Scientist: The target is a thioredoxin family protein from Alistipes: IRIWSTTCPGVLAIYFWAPWHGPSRMYASRFEKVAEWYTNEECYFGKINFEDIDQQIRTKYGVNEMPTTFIIKQNEIVAKAVGIIEESTLKALVNQYKATATKRTSPD

The starting minibinder is: MSFIVPDISSEMLEKAIEEAKKAGSDEDTVKAVAREILKDLKDELSEREYKYYIDILTILVLFFLDEEEKNQ

Backbone model:
Amino acid sequence: IRIWSTTCPGVLAIYFWAPWHGPSRMYASRFEKVAEWYTNEECYFGKINFEDIDQQIRTKYGVNEMPTTFIIKQNEIVAKAVGIIEESTLKALVNQYKATATKRTSPD
Amino acid sequence: MSFIVPDISSEMLEKAIEEAKKAGSDEDTVKAVAREILKDLKDELSEREYKYYIDILTILVLFFLDEEEKNQ
Repeated sequence: IRIWSTTCPGVLAIYFWAPWHGPSRMYASRFEKVAEWYTNEECYFGKINFEDIDQQIRTKYGVNEMPTTFIIKQNEIVAKAVGIIEESTLKALVNQYKATATKRTSPD
Repeated sequence: MSFIVPDISSEMLEKAIEEAKKAGSDEDTVKAVAREILKDLKDELSEREYKYYIDILTILVLFFLDEEEKNQ
């Protein structure tokens, strides 16, 4: 019952990068700027360094290009964005999912 | 004061997933595993930053454990 409320009540935006990959390194400042915009909200922002990653793992998670951003909610990837995306696009994806997955009280 | 985006290495994530498989895949157990993996960072981070790191690693481990079950 408390499984998701203390760890991820909203969404996680995560992106994959590598120290040897220039475009994924350059995306960091844009991603961080968006993350700071959501400080103290139900939004988590992180990154995964795929240095020395086995190619099978990259295929398993569908990460064929870097950077790639996932929006994760309730253990599901709800959005995937390949490449360097704009601040407004990232904000829109986060906003789309950050508050809404739980209820449909009336289907009117 | 400064905001950080936690950088989770593949090695850190893989180790946490393997330890959680041994210890248990429930949220409280996974969080304890994440805390153990990240214990050496505790003195380098503020309490807020350290908690944020733990939360991110916990979420990722839960996600990837669930993905492994789906891919069997």

Colleague: Every structure and binding outcome here is a computed prediction, not a measurement.

Scientist: In the first round, does the E27→A variant still hold onto the target as well as before?

Colleague: Yes, just as well, the predictions say. Binder E27 rests against target I3 and hydrogen-bonds to the W4 backbone. Alanine only grazes W4, so those contacts seem dispensable. The starting design remains the incumbent.

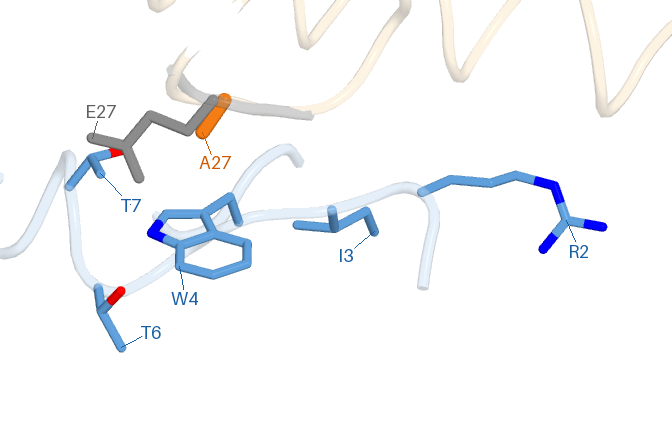
E27→A near target I3 and W4, with the old side chain gray, the new one orange and target residues blue. The close-ups each come from a single predicted structure, whose polar contacts are dashed; a bond that most other predictions lack is treated as absent in the text.

Scientist: With D55→E + L62→M + F63→A, is binding tightened or loosened?

Colleague: Seemingly neither, as modelled, so the incumbent stays. Binder position 55 still meets target Y44, and methionine settles against target N75. Alanine keeps target I72 and N75 but loses E76 and I77. Gains and losses may cancel.

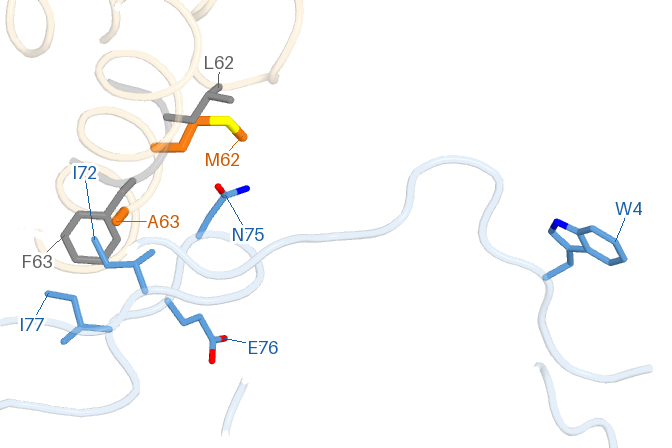
F63→A and L62→M beside target I72, N75, E76 and I77.

Scientist: Does I8→T + S9→P + E27→D give the target a stronger partner?

Colleague: No, a far weaker one is predicted, with no reliable bound arrangement. In the incumbent, binder I8 pairs its backbone with target K47 and N49. A neighbouring proline could distort that strand, though no mutation is tested alone.

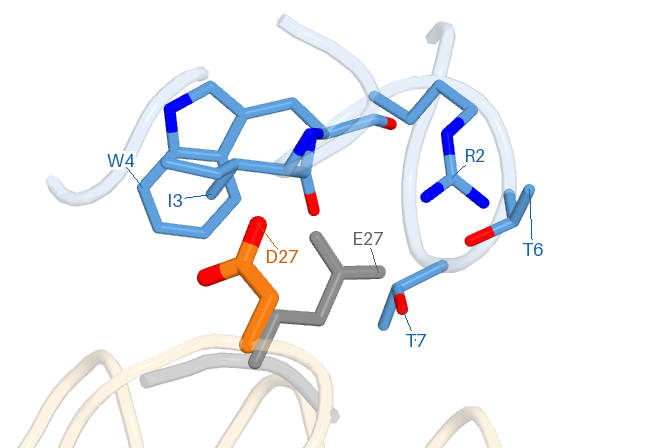
E27→D, overlaid on the earlier design's pose, near target I3 and W4.

Scientist: What's E11→R + I59→R likely to do to binding?

Colleague: Likely enhance it, by prediction, and both are carried forward. Binder position 11, previously without a steady partner, forms salt bridges with the acidic target residues E51 and D52. Binder R59 keeps target Y44 and exchanges L12 for C8. Matching charges plausibly helps, but either mutation could be responsible.

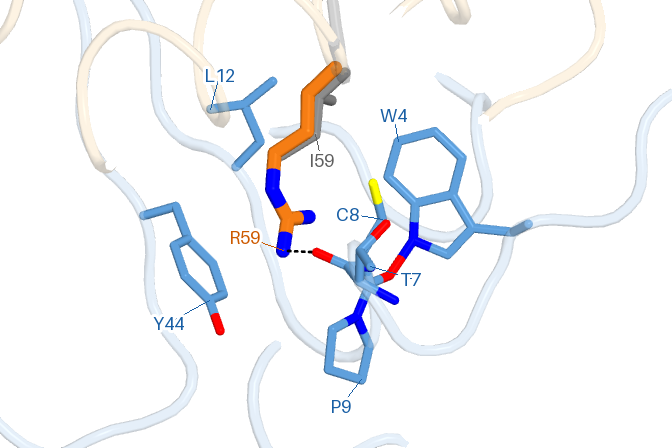
I59→R among target C8, L12 and Y44.

Scientist: True or false: with E49→Q, the binder no longer binds as well as the incumbent.

Colleague: False; it is predicted to bind better, and becomes the incumbent. The mutation removes a negative charge, but neither residue touches the target consistently, so contacts don't explain the gain.

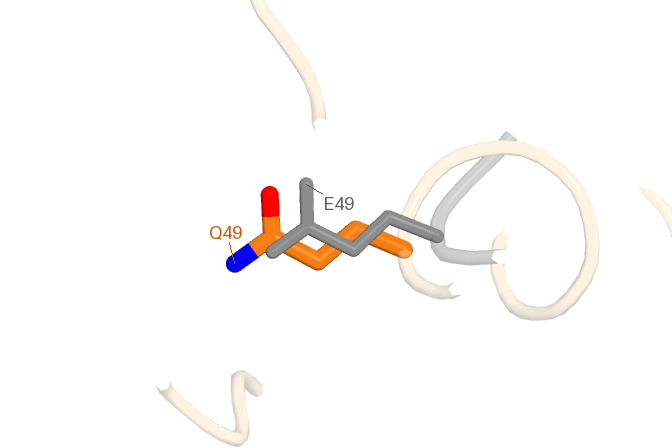
E49→Q, with no target residue close enough to draw.

Scientist: Does the E67→D variant hold on as well as before?

Colleague: No, its predicted hold is weaker. Binder E67 lies against target Y61, near E76. Aspartate gains a salt bridge to target K60 and a hydrogen bond to Y61. However, binder S10 loses its backbone bond to target N49, and binder R11 its bridge to target E51, which may outweigh those gains.

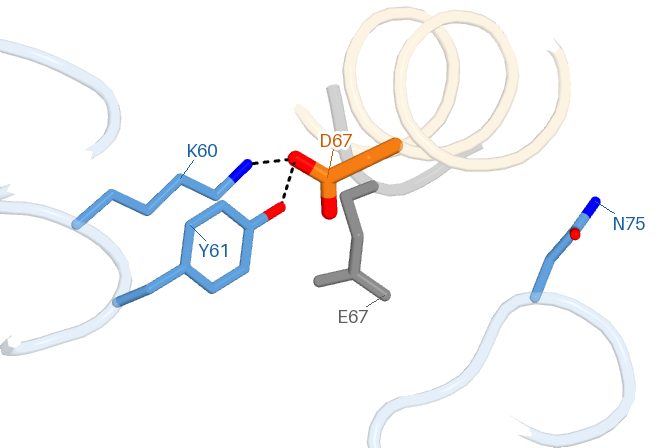
E67→D beside target K60 and Y61.

Scientist: With D7→R + R59→N + E69→D, is binding tightened or loosened?

Colleague: Greatly loosened, by the look of the model. Binder D7 hydrogen-bonds to target W17 and lies along K47; arginine loses both and probably repels that lysine. Binder N59 gives up target C8 and Y44, while binder position 69 stays unengaged. The blame may be shared.

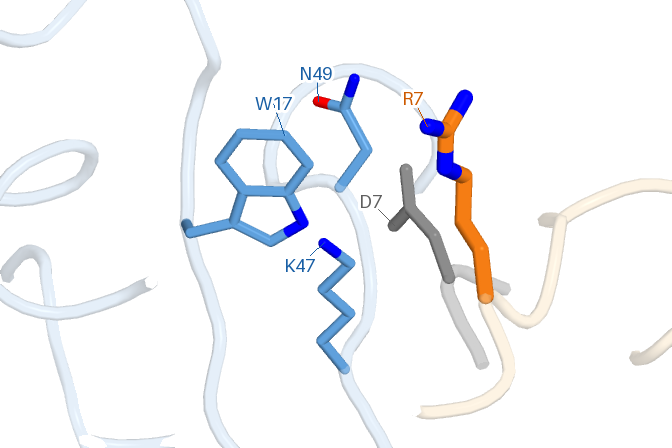
D7→R beside target W17, K47 and N49.

Scientist: Does F63→Y + F64→Y + E67→Y make a stronger partner than the incumbent?

Colleague: No, a weaker one, as computed. Binder Y63 adds target E76 to its contacts, but binder Y64 loses target I48 and I57, and binder Y67 leaves target Y61. A hydroxyl at 64 may suit those nonpolar neighbours poorly.

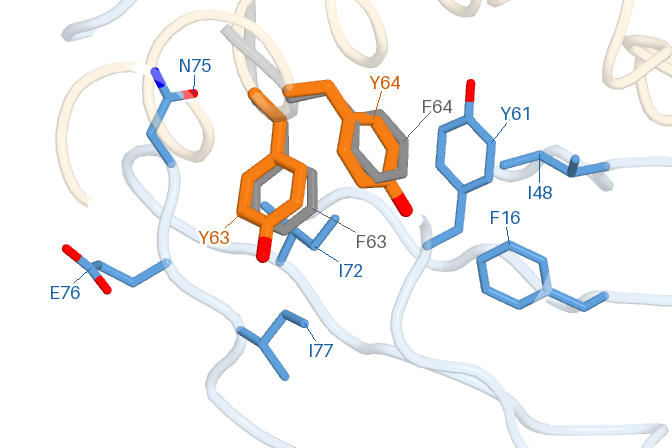
F63→Y and F64→Y near target I48, Y61, I72 and I77.

Scientist: What's E14→L likely to do?

Colleague: Likely diminish binding, the predictions suggest. Leucine reaches target I57, where glutamate has no lasting contact. Yet binder S10 loses target F50 and binder R11 its bridge to target E51, so the new hydrophobic contact may come at its neighbours' expense.

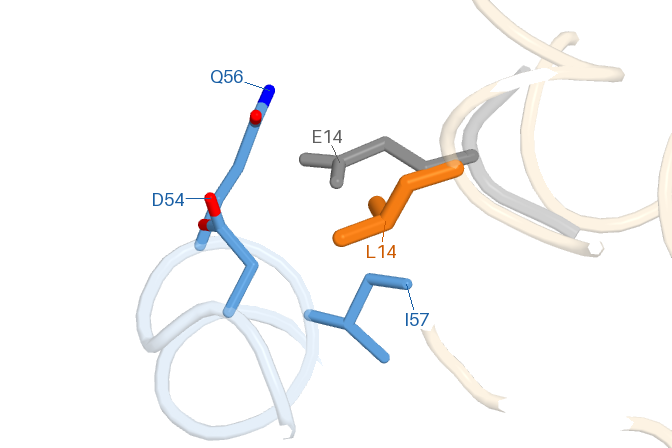
E14→L near target D54, Q56 and I57.

Scientist: True or false: with F3→V + S9→D, the binder no longer binds as well.

Colleague: True, predicted binding is much weaker. Valine retains phenylalanine's contacts with target A35 and E36, though it offers less surface. Aspartate brings negative charge to a position that brushes target E51, and binder R11's bridge to that glutamate disappears. Either mutation could matter.

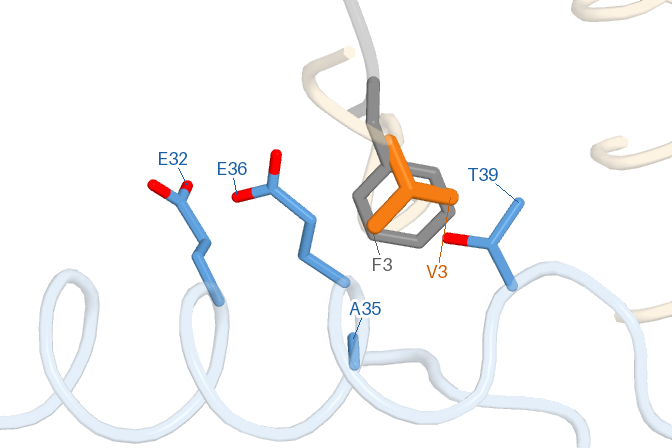
F3→V beside target A35 and E36.

Scientist: Does the D66→A variant still hold on as well?

Colleague: Yes, just as well in the model, and the incumbent is unchanged. Alanine removes a negative charge near target E76 and only skims N75. Relieving that repulsion is apparently not enough alone.

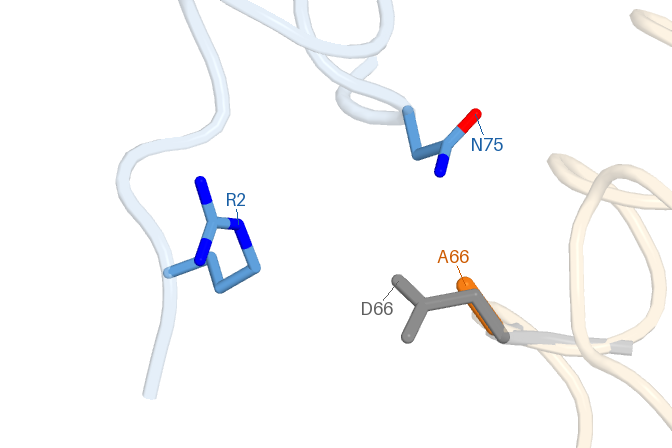
D66→A near target R2 and N75.

Scientist: Does D7→M + L13→V + E67→L tighten or loosen binding?

Colleague: It loosens it sharply, going by the prediction. Methionine lies against target W17, K47 and N49 but lacks aspartate's hydrogen bond to W17. The shorter binder V13 loses target I57, while binder L67 keeps target Y61. The missing bond is one suspect among several.

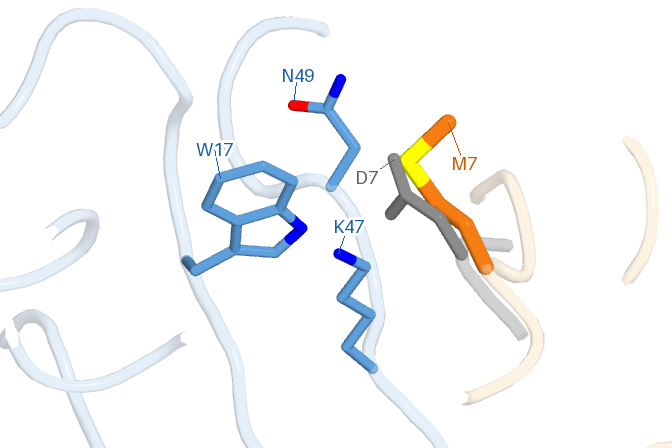
D7→M beside target W17, K47 and N49.

Scientist: Would P6→R + I8→N give the target a stronger partner?

Colleague: No, a far weaker one is expected, and the model cannot place it reliably. Binder P6 and I8 provide backbone bonds to target K47, and I8 to target N49 too. Their side chains may hold that backbone in shape for pairing.

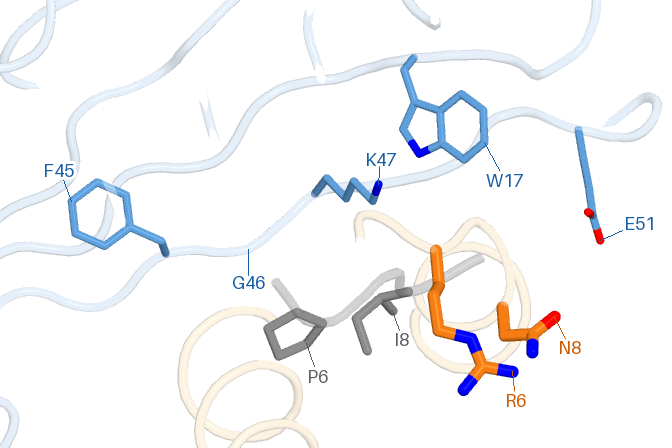
I8→N and P6→R, overlaid on the earlier design's pose, near target F45, G46 and K47.

Scientist: What's I56→V + F64→W + K70→R likely to do?

Colleague: Likely diminish binding, as computed. Valine keeps target Y44. Tryptophan keeps target I48 but trades I57 and Y61 for F16, perhaps because of its bulk. Arginine loses lysine's hydrogen bond to target N75 and salt bridge to E76. Binder R11's bridges also vanish, so no single cause stands out.

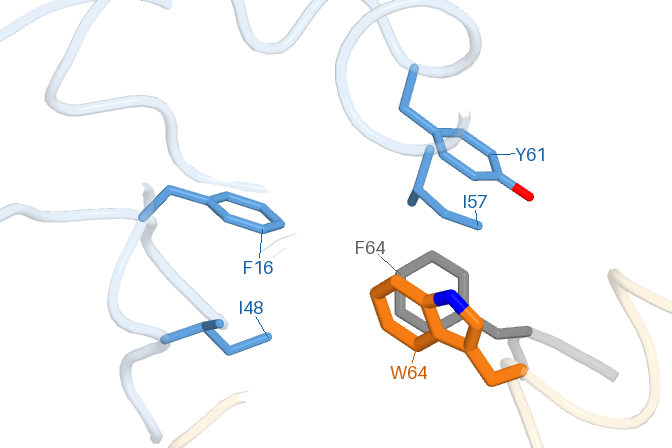
F64→W among target F16, I48, I57 and Y61.

Scientist: True or false: with P6→Y, the binder no longer binds as well as the incumbent.

Colleague: True, it is predicted to bind far less well. The backbone still bonds to target K47 and even adds F45. But binder F3 leaves target A35 and E36, and binder D7 loses its hydrogen bond to target W17. Proline's rigidity probably positions those neighbours.

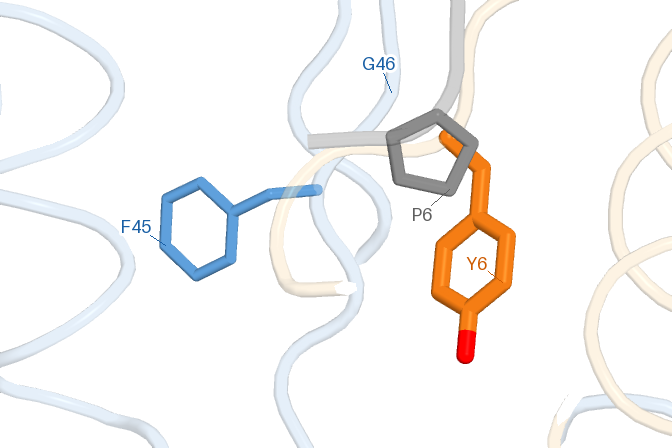
P6→Y beside target F45 and G46.

Scientist: Does the S10→I + D66→A + K70→R variant hold on as well as before?

Colleague: Yes, and even better by prediction, making it the incumbent. Isoleucine keeps serine's backbone bond to target N49 and contact with F50, and its larger, nonpolar side chain also reaches E51, I53 and Y61. Binder A66 meets target W4, while binder R70 keeps the bond to target N75 but loses the E76 bridge. Isoleucine is a tempting explanation, since D66→A alone changes little, but no variant isolates it.

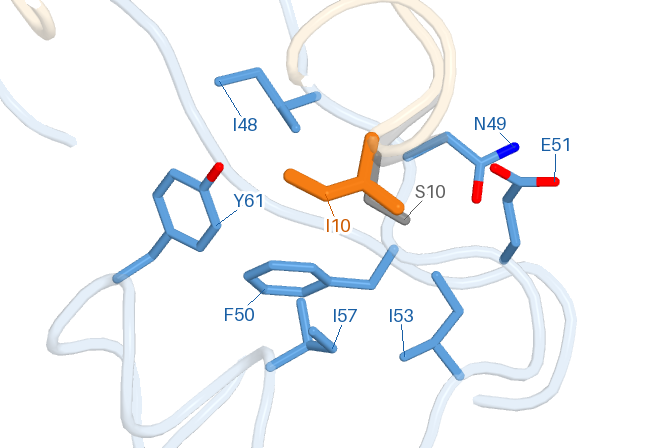
S10→I among target N49, F50, E51, I53 and Y61.

Scientist: With V5→Q + E14→V, is binding tightened or loosened?

Colleague: Much loosened, as modelled. Binder V5 nestles against target F31, E32, G46 and K47; polar glutamine keeps only E32 of these, shifting toward A35 and F45. Binder E14 by now has a salt bridge to target K60 and a hydrogen bond to Y61, and valine can form neither. Both losses may count.

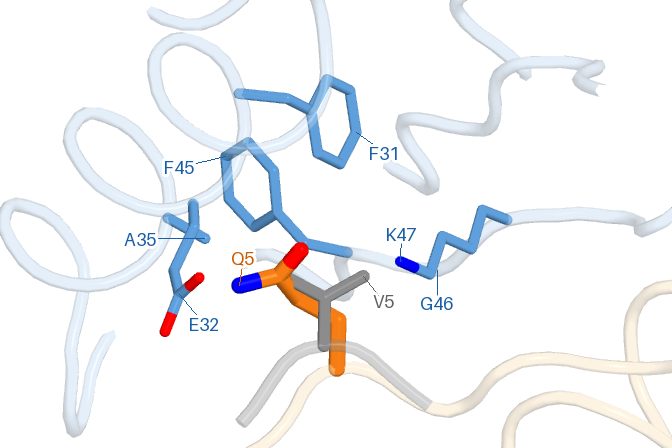
V5→Q near target F31, E32, A35 and F45.

Scientist: Which design is best overall?

Colleague: The one carrying S10→I + E11→R + E49→Q + I59→R + D66→A + K70→R. It is predicted to bind far better than the start, with a confidently modelled interface: MSFIVPDISIRMLEKAIEEAKKAGSDEDTVKAVAREILKDLKDELSERQYKYYIDILTRLVLFFLAEEERNQ

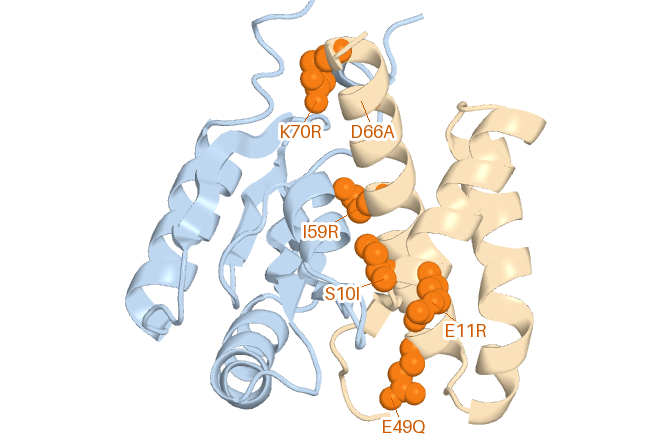
The final complex, with the target pale blue, the binder pale orange and side chains that differ from the start as orange spheres.

Scientist: So what does this target want from a binder?

Colleague: The predictions favor backbone pairing with target K47 and N49 through binder P6, I8 and I10, supported by a rigid proline and nonpolar side chains. Alongside, they favor hydrophobic binder F3 and V5 against the target helix bearing F31 and A35, an acidic hydrogen-bond acceptor at 7 for target W17, a positive side chain at 11 for target E51, and glutamate at 14 for target K60 and Y61.

On the binder's third helix, they favor neutral glutamine at 49, nonpolar I56 and L60 against target Y44, I14 and I48, arginine at 59 against target C8 and Y44, and phenylalanine at 64 by target Y61. Binder positions 27, 63 and 66 appear to tolerate alanine.

They argue against replacing binder P6, V5 or D7, putting proline or aspartate at 9, making 8 polar or 14 hydrophobic, enlarging 64, or shortening E67. Many of these preferences come from combined mutations and remain tentative. Throughout, a new contact seems worth little if it costs the existing ones around target W17, N49 and E51.